Engineer: The target is a ThiS family protein from Methanomassiliicoccales: MTKVLFRTYGHPTHLVGGGQMDIEFPGVTVKDLLDELIKTFGDPMRKILYPKDGKFSEMLYVLINGSNMSYLDGLSSRLKDGDVVAVLPITAGG

The starting minibinder is: MSKKEQIKEILKKYVEKFGGDYEALMKDEEAIAELGKEVAKVDKDLAYFALDVFIANVVKAIGASEKVLDLLLNFQDIFLEEVKKQ

This is the structural model for those sequences.
Amino acid sequence: MTKVLFRTYGHPTHLVGGGQMDIEFPGVTVKDLLDELIKTFGDPMRKILYPKDGKFSEMLYVLINGSNMSYLDGLSSRLKDGDVVAVLPITAGG
Amino acid sequence: MSKKEQIKEILKKYVEKFGGDYEALMKDEEAIAELGKEVAKVDKDLAYFALDVFIANVVKAIGASEKVLDLLLNFQDIFLEEVKKQ
Repeated sequence: MTKVLFRTYGHPTHLVGGGQMDIEFPGVTVKDLLDELIKTFGDPMRKILYPKDGKFSEMLYVLINGSNMSYLDGLSSRLKDGDVVAVLPITAGG
Repeated sequence: MSKKEQIKEILKKYVEKFGGDYEALMKDEEAIAELGKEVAKVDKDLAYFALDVFIANVVKAIGASEKVLDLLLNFQDIFLEEVKKQ
């Protein structure tokens, strides 16, 4: 189990019920964390994270200790205990 | 003017009150609460739309450093608390 501090900004905060929480999940990657979020919060979370058929949202940043996962290994980026993972909007719909 | 457009104008008004200085706005807890009150007057159900717009604009303008992320979290907490009170 990997344990991270998960921070949400904007709409995801509504589903989570708060701006940050500790999450334990099986595995080590960002994808594994997102799978646990979907398991916990259901289809509304899936639609926020994957609005287009299995493709991670182009409307969200995922930051690992302040670094955009796109500069690392994307969804395959590895997490360790104590990491801070933030999900925040890039743009808002009109 | 639609409710979403009204909310965007309210956000613009508050940013302009601080001369475009997002950090100054996010540090002024009274201003954040007043902003939440104004958004709630338009439509409480659009609070998360307002947050998405504001957060995206902040990140676009000044990036997402650890300091900015901490300020955004504080902004979000105060803003949502005020909307909830209305």

Where do they meet?

Analyst: The binder's fourth and fifth helices lie against the target's strand residues Arg7 and Tyr9, the following stretch through His14, and the region around Pro89. On the binder, Tyr48 and Asp52 meet target His11, while Ile55, Leu69, Leu72, Leu73 and Gln76 surround target Tyr9. All structures and binding changes here are computed, not measured.

Engineer: What do D21S, A56S, L69E and D70N do to the binder?

Analyst: They are expected to hurt. Binder Glu69 forms a salt bridge with target Arg7, but loses leucine's side-chain contact with target Tyr9. Asn70 keeps only a hydrogen bond to that arginine, where aspartate had a salt bridge. Ser56 bonds to the backbone of target Thr91, and position 21 stays off the interface. Giving up nonpolar cover on Tyr9 may outweigh the new polar contacts.

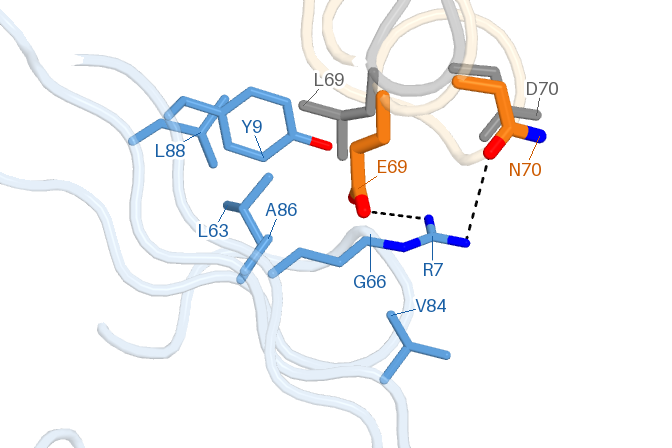
L69E and D70N near target Arg7, Tyr9 and Leu63, with old side chains gray, new ones orange and target residues blue. Throughout, dashed lines are the polar contacts of just the one model drawn; the text goes by what most predictions agree on, which may be fewer bonds.

Engineer: And F49Y with L69K?

Analyst: Predicted affinity is far lower, and the mutant has no reliable docked position. Binder Phe49 only grazed the target, whereas Leu69 lay against target Tyr9. A lysine there could bring positive charge uncomfortably close to target Arg7.

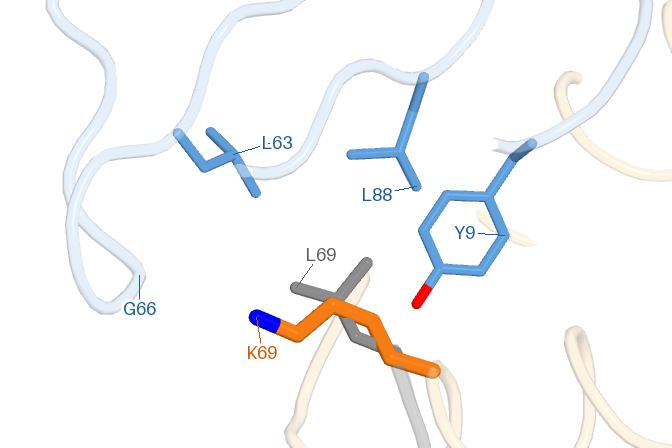
L69K near target Tyr9, Leu63 and Leu88.

Engineer: How about I55L and L72N?

Analyst: The pair is expected to hurt badly, leaving the binding geometry uncertain. Both original residues touch target Tyr9, and Ile55 also meets target Pro89. Shifting one side chain's branch and making the other polar probably spoils that nonpolar fit.

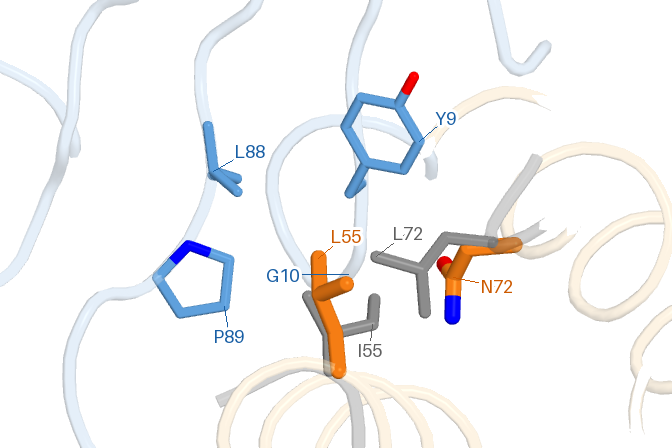
I55L and L72N beside target Tyr9 and Pro89.

Engineer: What happens with D52E and A64G?

Analyst: Predicted affinity is lower. Binder Asp52 hydrogen-bonds to both the side chain and backbone of target His11. The longer glutamate keeps only the backbone bond and loses target Pro89, while binder Tyr48 slips off target Thr13. Gly64 just brushes the target, so aspartate's shorter reach may be what matters.

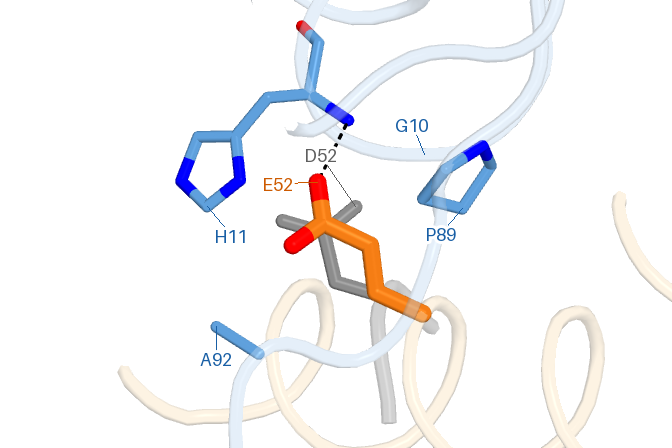
D52E beside target Gly10, His11 and Pro89.

Engineer: What about E66Q and L73F?

Analyst: Predicted affinity is much higher, and this mutant becomes the current lead. Binder Phe73 keeps leucine's contacts with target Tyr9, Gly19 and Gln20 and adds Arg7. A broad ring suits a surface made of an aromatic side chain, an exposed glycine and an arginine. Gln66 only skims Arg7, so the ring is the likelier contributor, though the two arrive together.

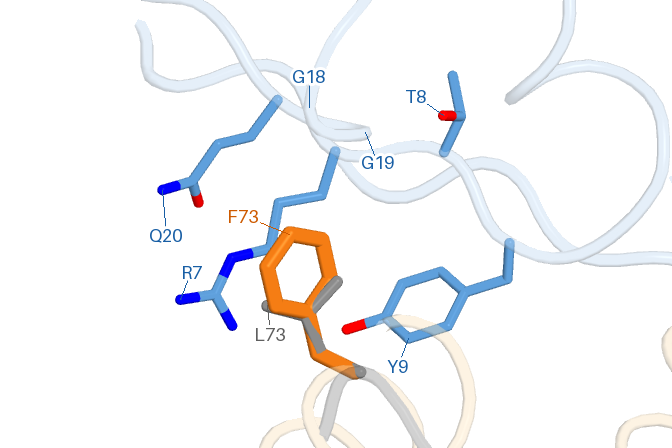
L73F among target Arg7, Tyr9, Gly19 and Gln20.

Engineer: Starting from that lead, what do V53I, A56L, N57Y and D70F do?

Analyst: They are expected to hurt greatly, and no dependable complex emerges. Binder Phe70 cannot make aspartate's salt bridge to target Arg7, and leucine may be too large where Ala56 meets target Thr91. Positions 53 and 57 have no lasting target contact in the lead.

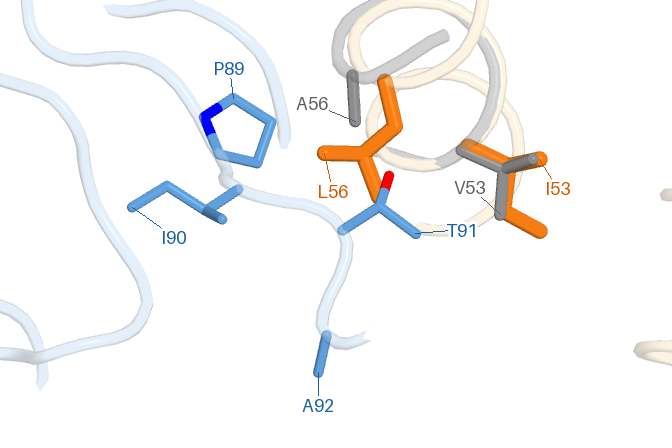
A56L and V53I, overlaid on the lead's pose, near target Pro89, Thr91 and Ala92.

Engineer: And Y48W, D52N, A56Y and L69I?

Analyst: Predicted affinity falls steeply, with the binder's placement unresolved. All four alter binder residues that touch the target. Tryptophan adds bulk by target His11 and His14, asparagine removes the charge facing His11, and tyrosine may crowd Thr91. Isoleucine reshapes the contact with target Tyr9, Leu63 and Leu88. Any could be responsible.

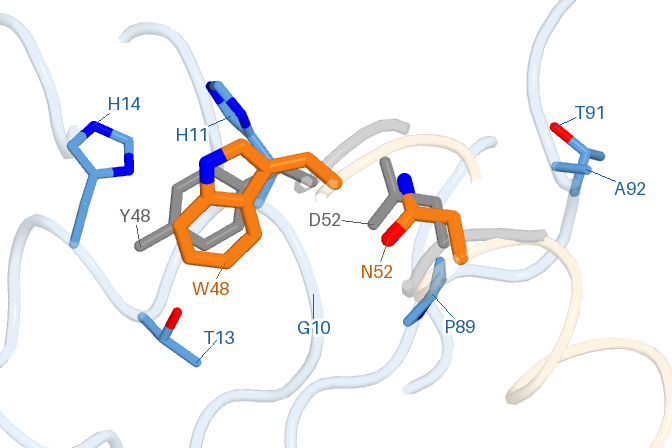
D52N and Y48W near target His11, Thr13 and His14.

Engineer: What comes of I55T with F73Y?

Analyst: A much lower predicted affinity. Binder Tyr73 gains a hydrogen bond to the backbone of target Gly18 but loses Arg7, perhaps because the bond draws the ring away. The smaller Thr55 retains target Tyr9 and Pro89 but loses Leu88.

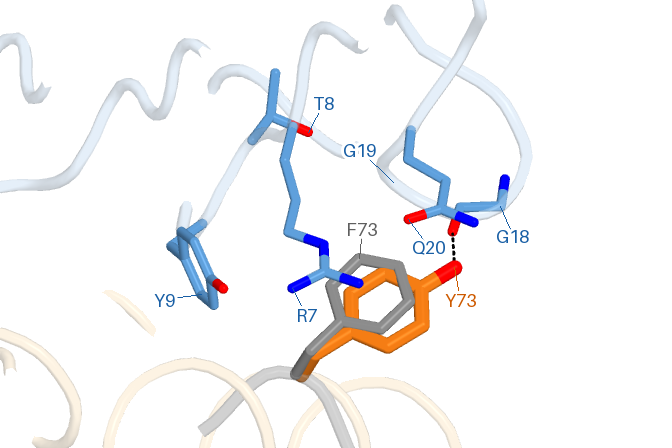
F73Y among target Arg7, Tyr9, Gly18 and Gln20.

Engineer: How do Y48H, L72V, F73H and Q76N fare?

Analyst: They are expected to hurt severely, and the model cannot place the binder with confidence. Each shrinks a contacting side chain. Binder Gln76 hydrogen-bonds to target Thr13 and the backbone of Thr8 and Gly10, a span asparagine may not cover. The smaller residues at 72 and 73 probably leave target Tyr9 less enclosed.

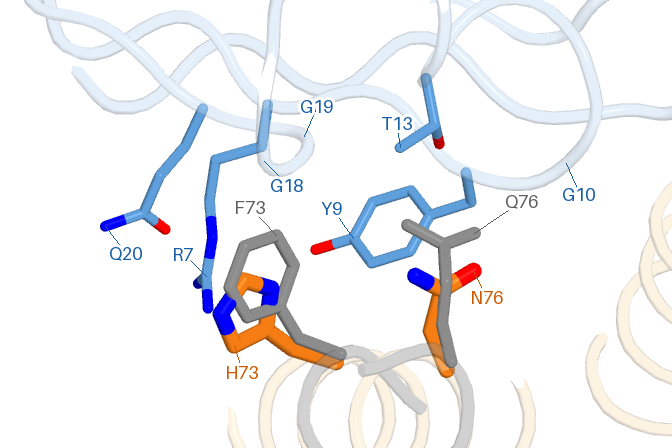
F73H and Q76N near target Tyr9, Gly10, Thr13 and Gln20.

Engineer: What about E30D, A33V, I55T and F73Q?

Analyst: Predicted affinity is far lower. Binder Gln73 bonds to the backbone of target Gly18 but gives up the ring's broad contact. Thr55 holds only target Pro89, and binder Leu69 loses target Leu63. Positions 30 and 33 are off the interface, so the thinner nonpolar contact is the likelier cause.

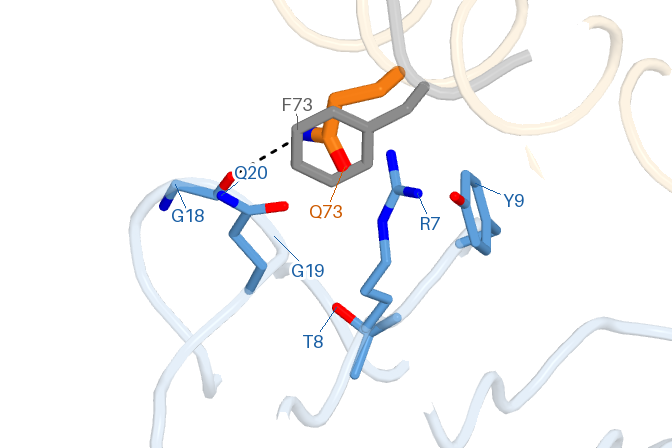
F73Q near target Tyr9, Gly18 and Gln20.

Engineer: And N57D, A64P, L69P and F73A?

Analyst: This set is expected to hurt a great deal. Binder Pro69 retains the backbone hydrogen bond to target Tyr9 but loses leucine's nonpolar contacts, and Ala73 scarcely reaches target Arg7 or Tyr9. Asp57 stays clear of the target and Pro64 only grazes it. The backbone bond apparently cannot replace side-chain coverage.

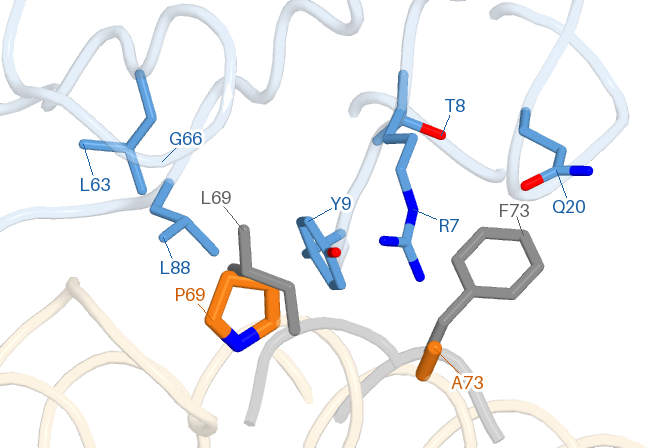
L69P and F73A near target Arg7, Tyr9, Leu63 and Leu88.

Engineer: What does L69Y do alongside Q76T?

Analyst: Predicted affinity drops sharply, with no trustworthy bound arrangement. Tyrosine may not fit where binder Leu69 sits among target Tyr9, Leu63 and Leu88. Threonine is probably too short to reproduce Gln76's hydrogen bonds.

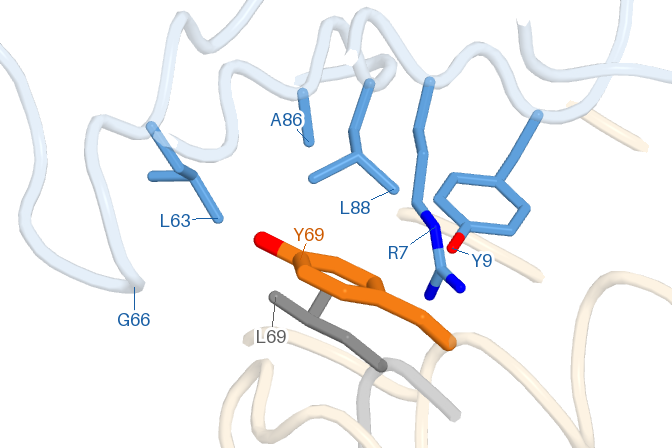
L69Y among target Tyr9, Leu63 and Leu88.

Engineer: How about V53F, L69I, D70E and L72R?

Analyst: They are expected to hurt heavily, and the docking is again uncertain. Binder Glu70 keeps its charge but changes its reach toward target Arg7. Arg72 and Ile69 alter the chemistry and shape against target Tyr9, while Phe53 adds bulk at a position without a stable contact. Their effects cannot be separated.

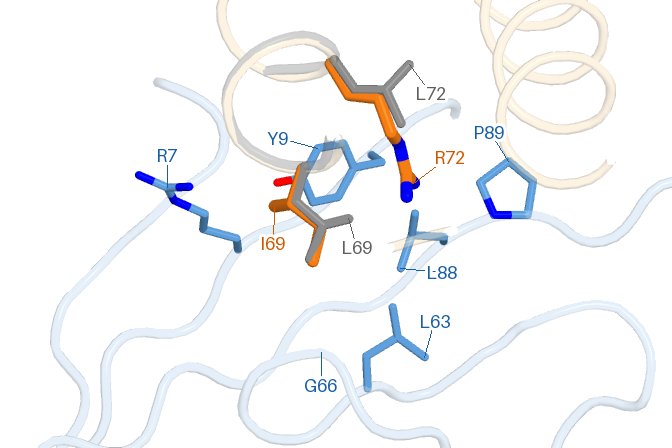
L69I and L72R, overlaid on the lead's pose, near target Arg7, Tyr9 and Leu63.

Engineer: And Y48N, A64Q, L72R and Q76L?

Analyst: Predicted affinity is much lower, without a settled binding mode. The binder loses the ring lying against target His11, Thr13 and His14, and Leu76 cannot make glutamine's side-chain hydrogen bonds. Arg72 again puts charge beside target Tyr9. These seem likelier causes than position 64, which is only lightly in contact.

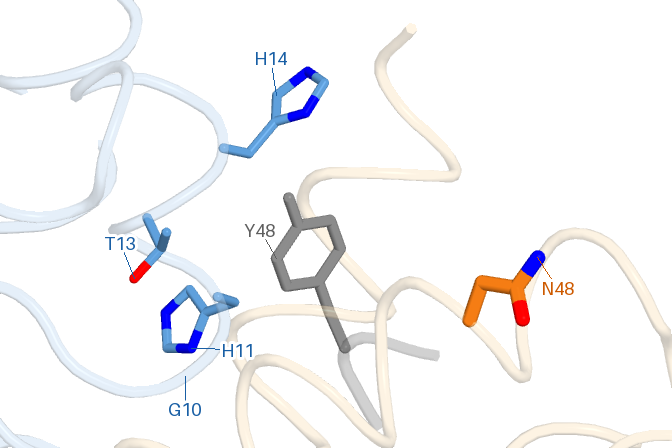
Y48N, overlaid on the lead's pose, beside target His11, Thr13 and His14.

Engineer: What about Q66M with F73Y?

Analyst: The combination is expected to hurt. Binder Met66 gains contact with target Asn65 and Val84, yet Tyr73 again trades target Arg7 for a bond to Gly18. Both Tyr73 mutants trail the current lead, suggesting that the hydroxyl does not repay the lost contact.

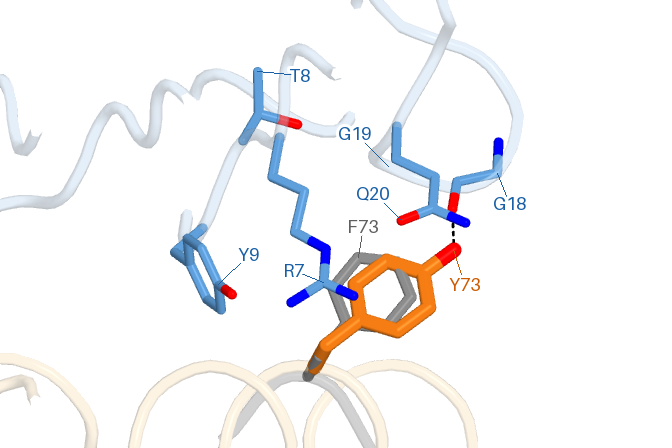
F73Y beside target Arg7, Gly18, Gly19 and Gln20.

Engineer: What do M1P, I55T, A61P and I62G do?

Analyst: They are expected to help, and this mutant becomes the current lead. The backbones of binder Pro61 and Gly62 now hydrogen-bond to target Asn68. Nearby, binder Ala64 makes a backbone bond with target Gly66, and Val59 meets target Leu88, which Leu69 no longer touches. Thr55 contacts target Leu88 and Pro89 but leaves Tyr9, and Pro1 is off the interface. Proline restricts a backbone and glycine frees it, so together they may reshape the loop toward the target. I55T also appears in two poorer mutants, making the loop the more plausible source of the gain.

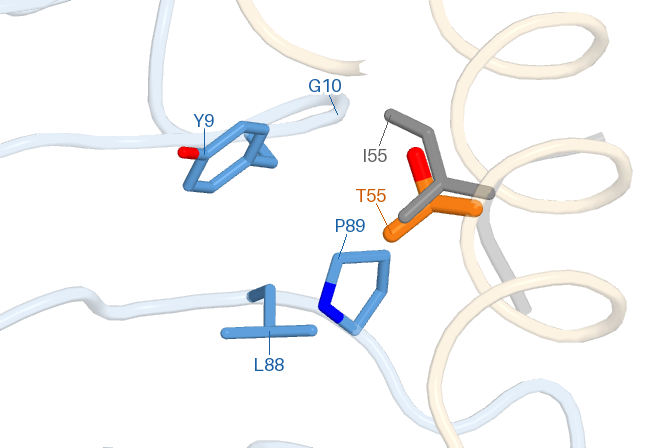
I55T near target Tyr9, Leu88 and Pro89.

Engineer: On that new lead, what about K60V, L69F, D70S and F73T?

Analyst: Predicted affinity is far lower. Binder Phe69 still touches target Tyr9 and Leu63 but loses the backbone bond, and Ser70 abandons the salt bridge to target Arg7. Thr73 replaces broad ring contact with a hydrogen bond to Tyr9. Val60 only brushes target Tyr61, which binder Pro61 now meets, while Gly62 loses its bond to target Asn68. Several anchors seem to weaken at once.

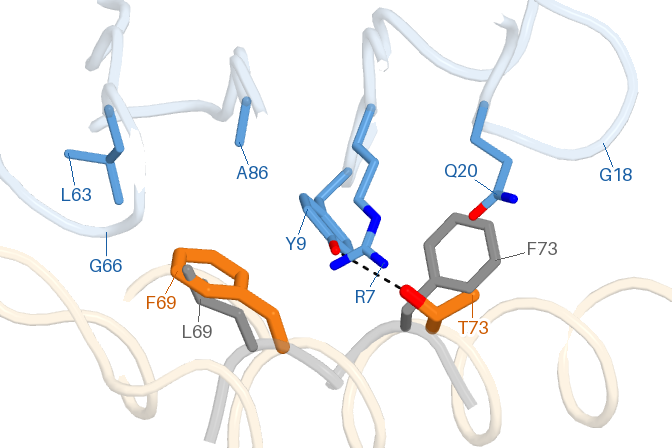
L69F and F73T near target Arg7, Tyr9, Gln20 and Leu63.

Engineer: And D52W with A64V?

Analyst: They are expected to hurt greatly, and no credible complex is predicted. Tryptophan replaces binder Asp52's compact hydrogen-bonding group at target His11 with a bulky ring. Valine might also disturb the loop where Ala64 bonds to target Gly66.

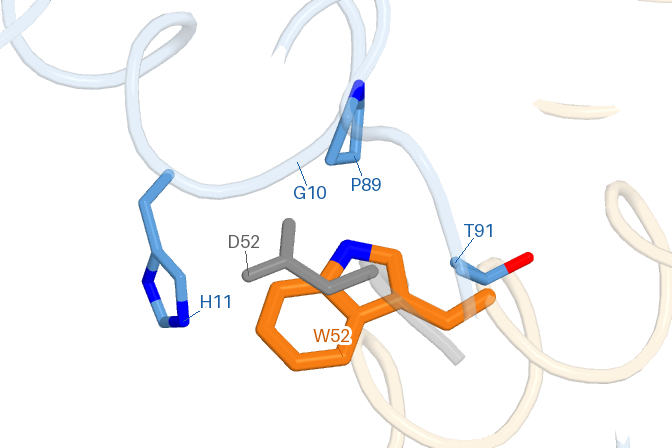
D52W beside target His11, Pro89 and Thr91.

Engineer: Which design is best overall?

Analyst: The current lead, carrying E66Q and L73F plus M1P, I55T, A61P and I62G. Its interface is confidently modelled, and its predicted affinity is far above the start's. Its sequence is: PSKKEQIKEILKKYVEKFGGDYEALMKDEEAIAELGKEVAKVDKDLAYFALDVFTANVVKPGGASQKVLDLLFNFQDIFLEEVKKQ

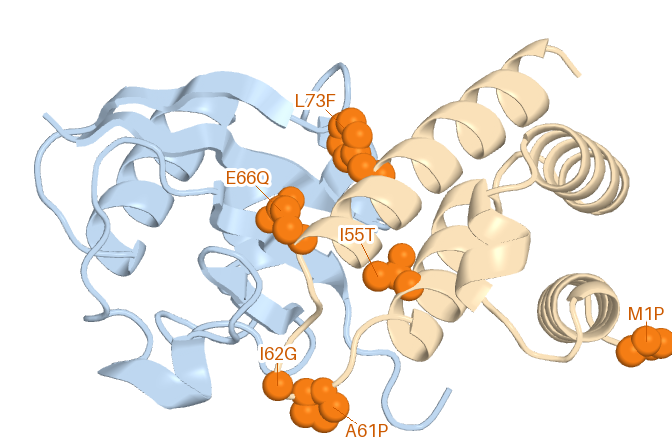
The whole final complex, with the target pale blue, the binder pale orange and side chains that differ from the start as orange spheres.

Engineer: What does this target want from a binder?

Analyst: The predictions favor nonpolar cover around target Tyr9, with leucines at binder positions 69 and 72 and phenylalanine at 73, also reaching target Arg7. Polar anchors flank that patch: Asp52 at target His11, Asp70 at Arg7, and Gln76 at Thr13 and the nearby backbone. Binder Tyr48 lies against the target's histidines, small Ala56 fits by Thr91, and position 55 can accommodate isoleucine or threonine beside Pro89. A binder loop with Pro61 and Gly62 adds backbone bonds to target Asn68.

Every mutant changes several residues, so individual preferences remain inferences. Still, the predictions argue against charges or rings at 69, polar residues at 72, and small or polar replacements at 73, even ones that add a hydrogen bond. They also disfavor extra bulk at 56 and changes to the length or chemistry of the polar anchors.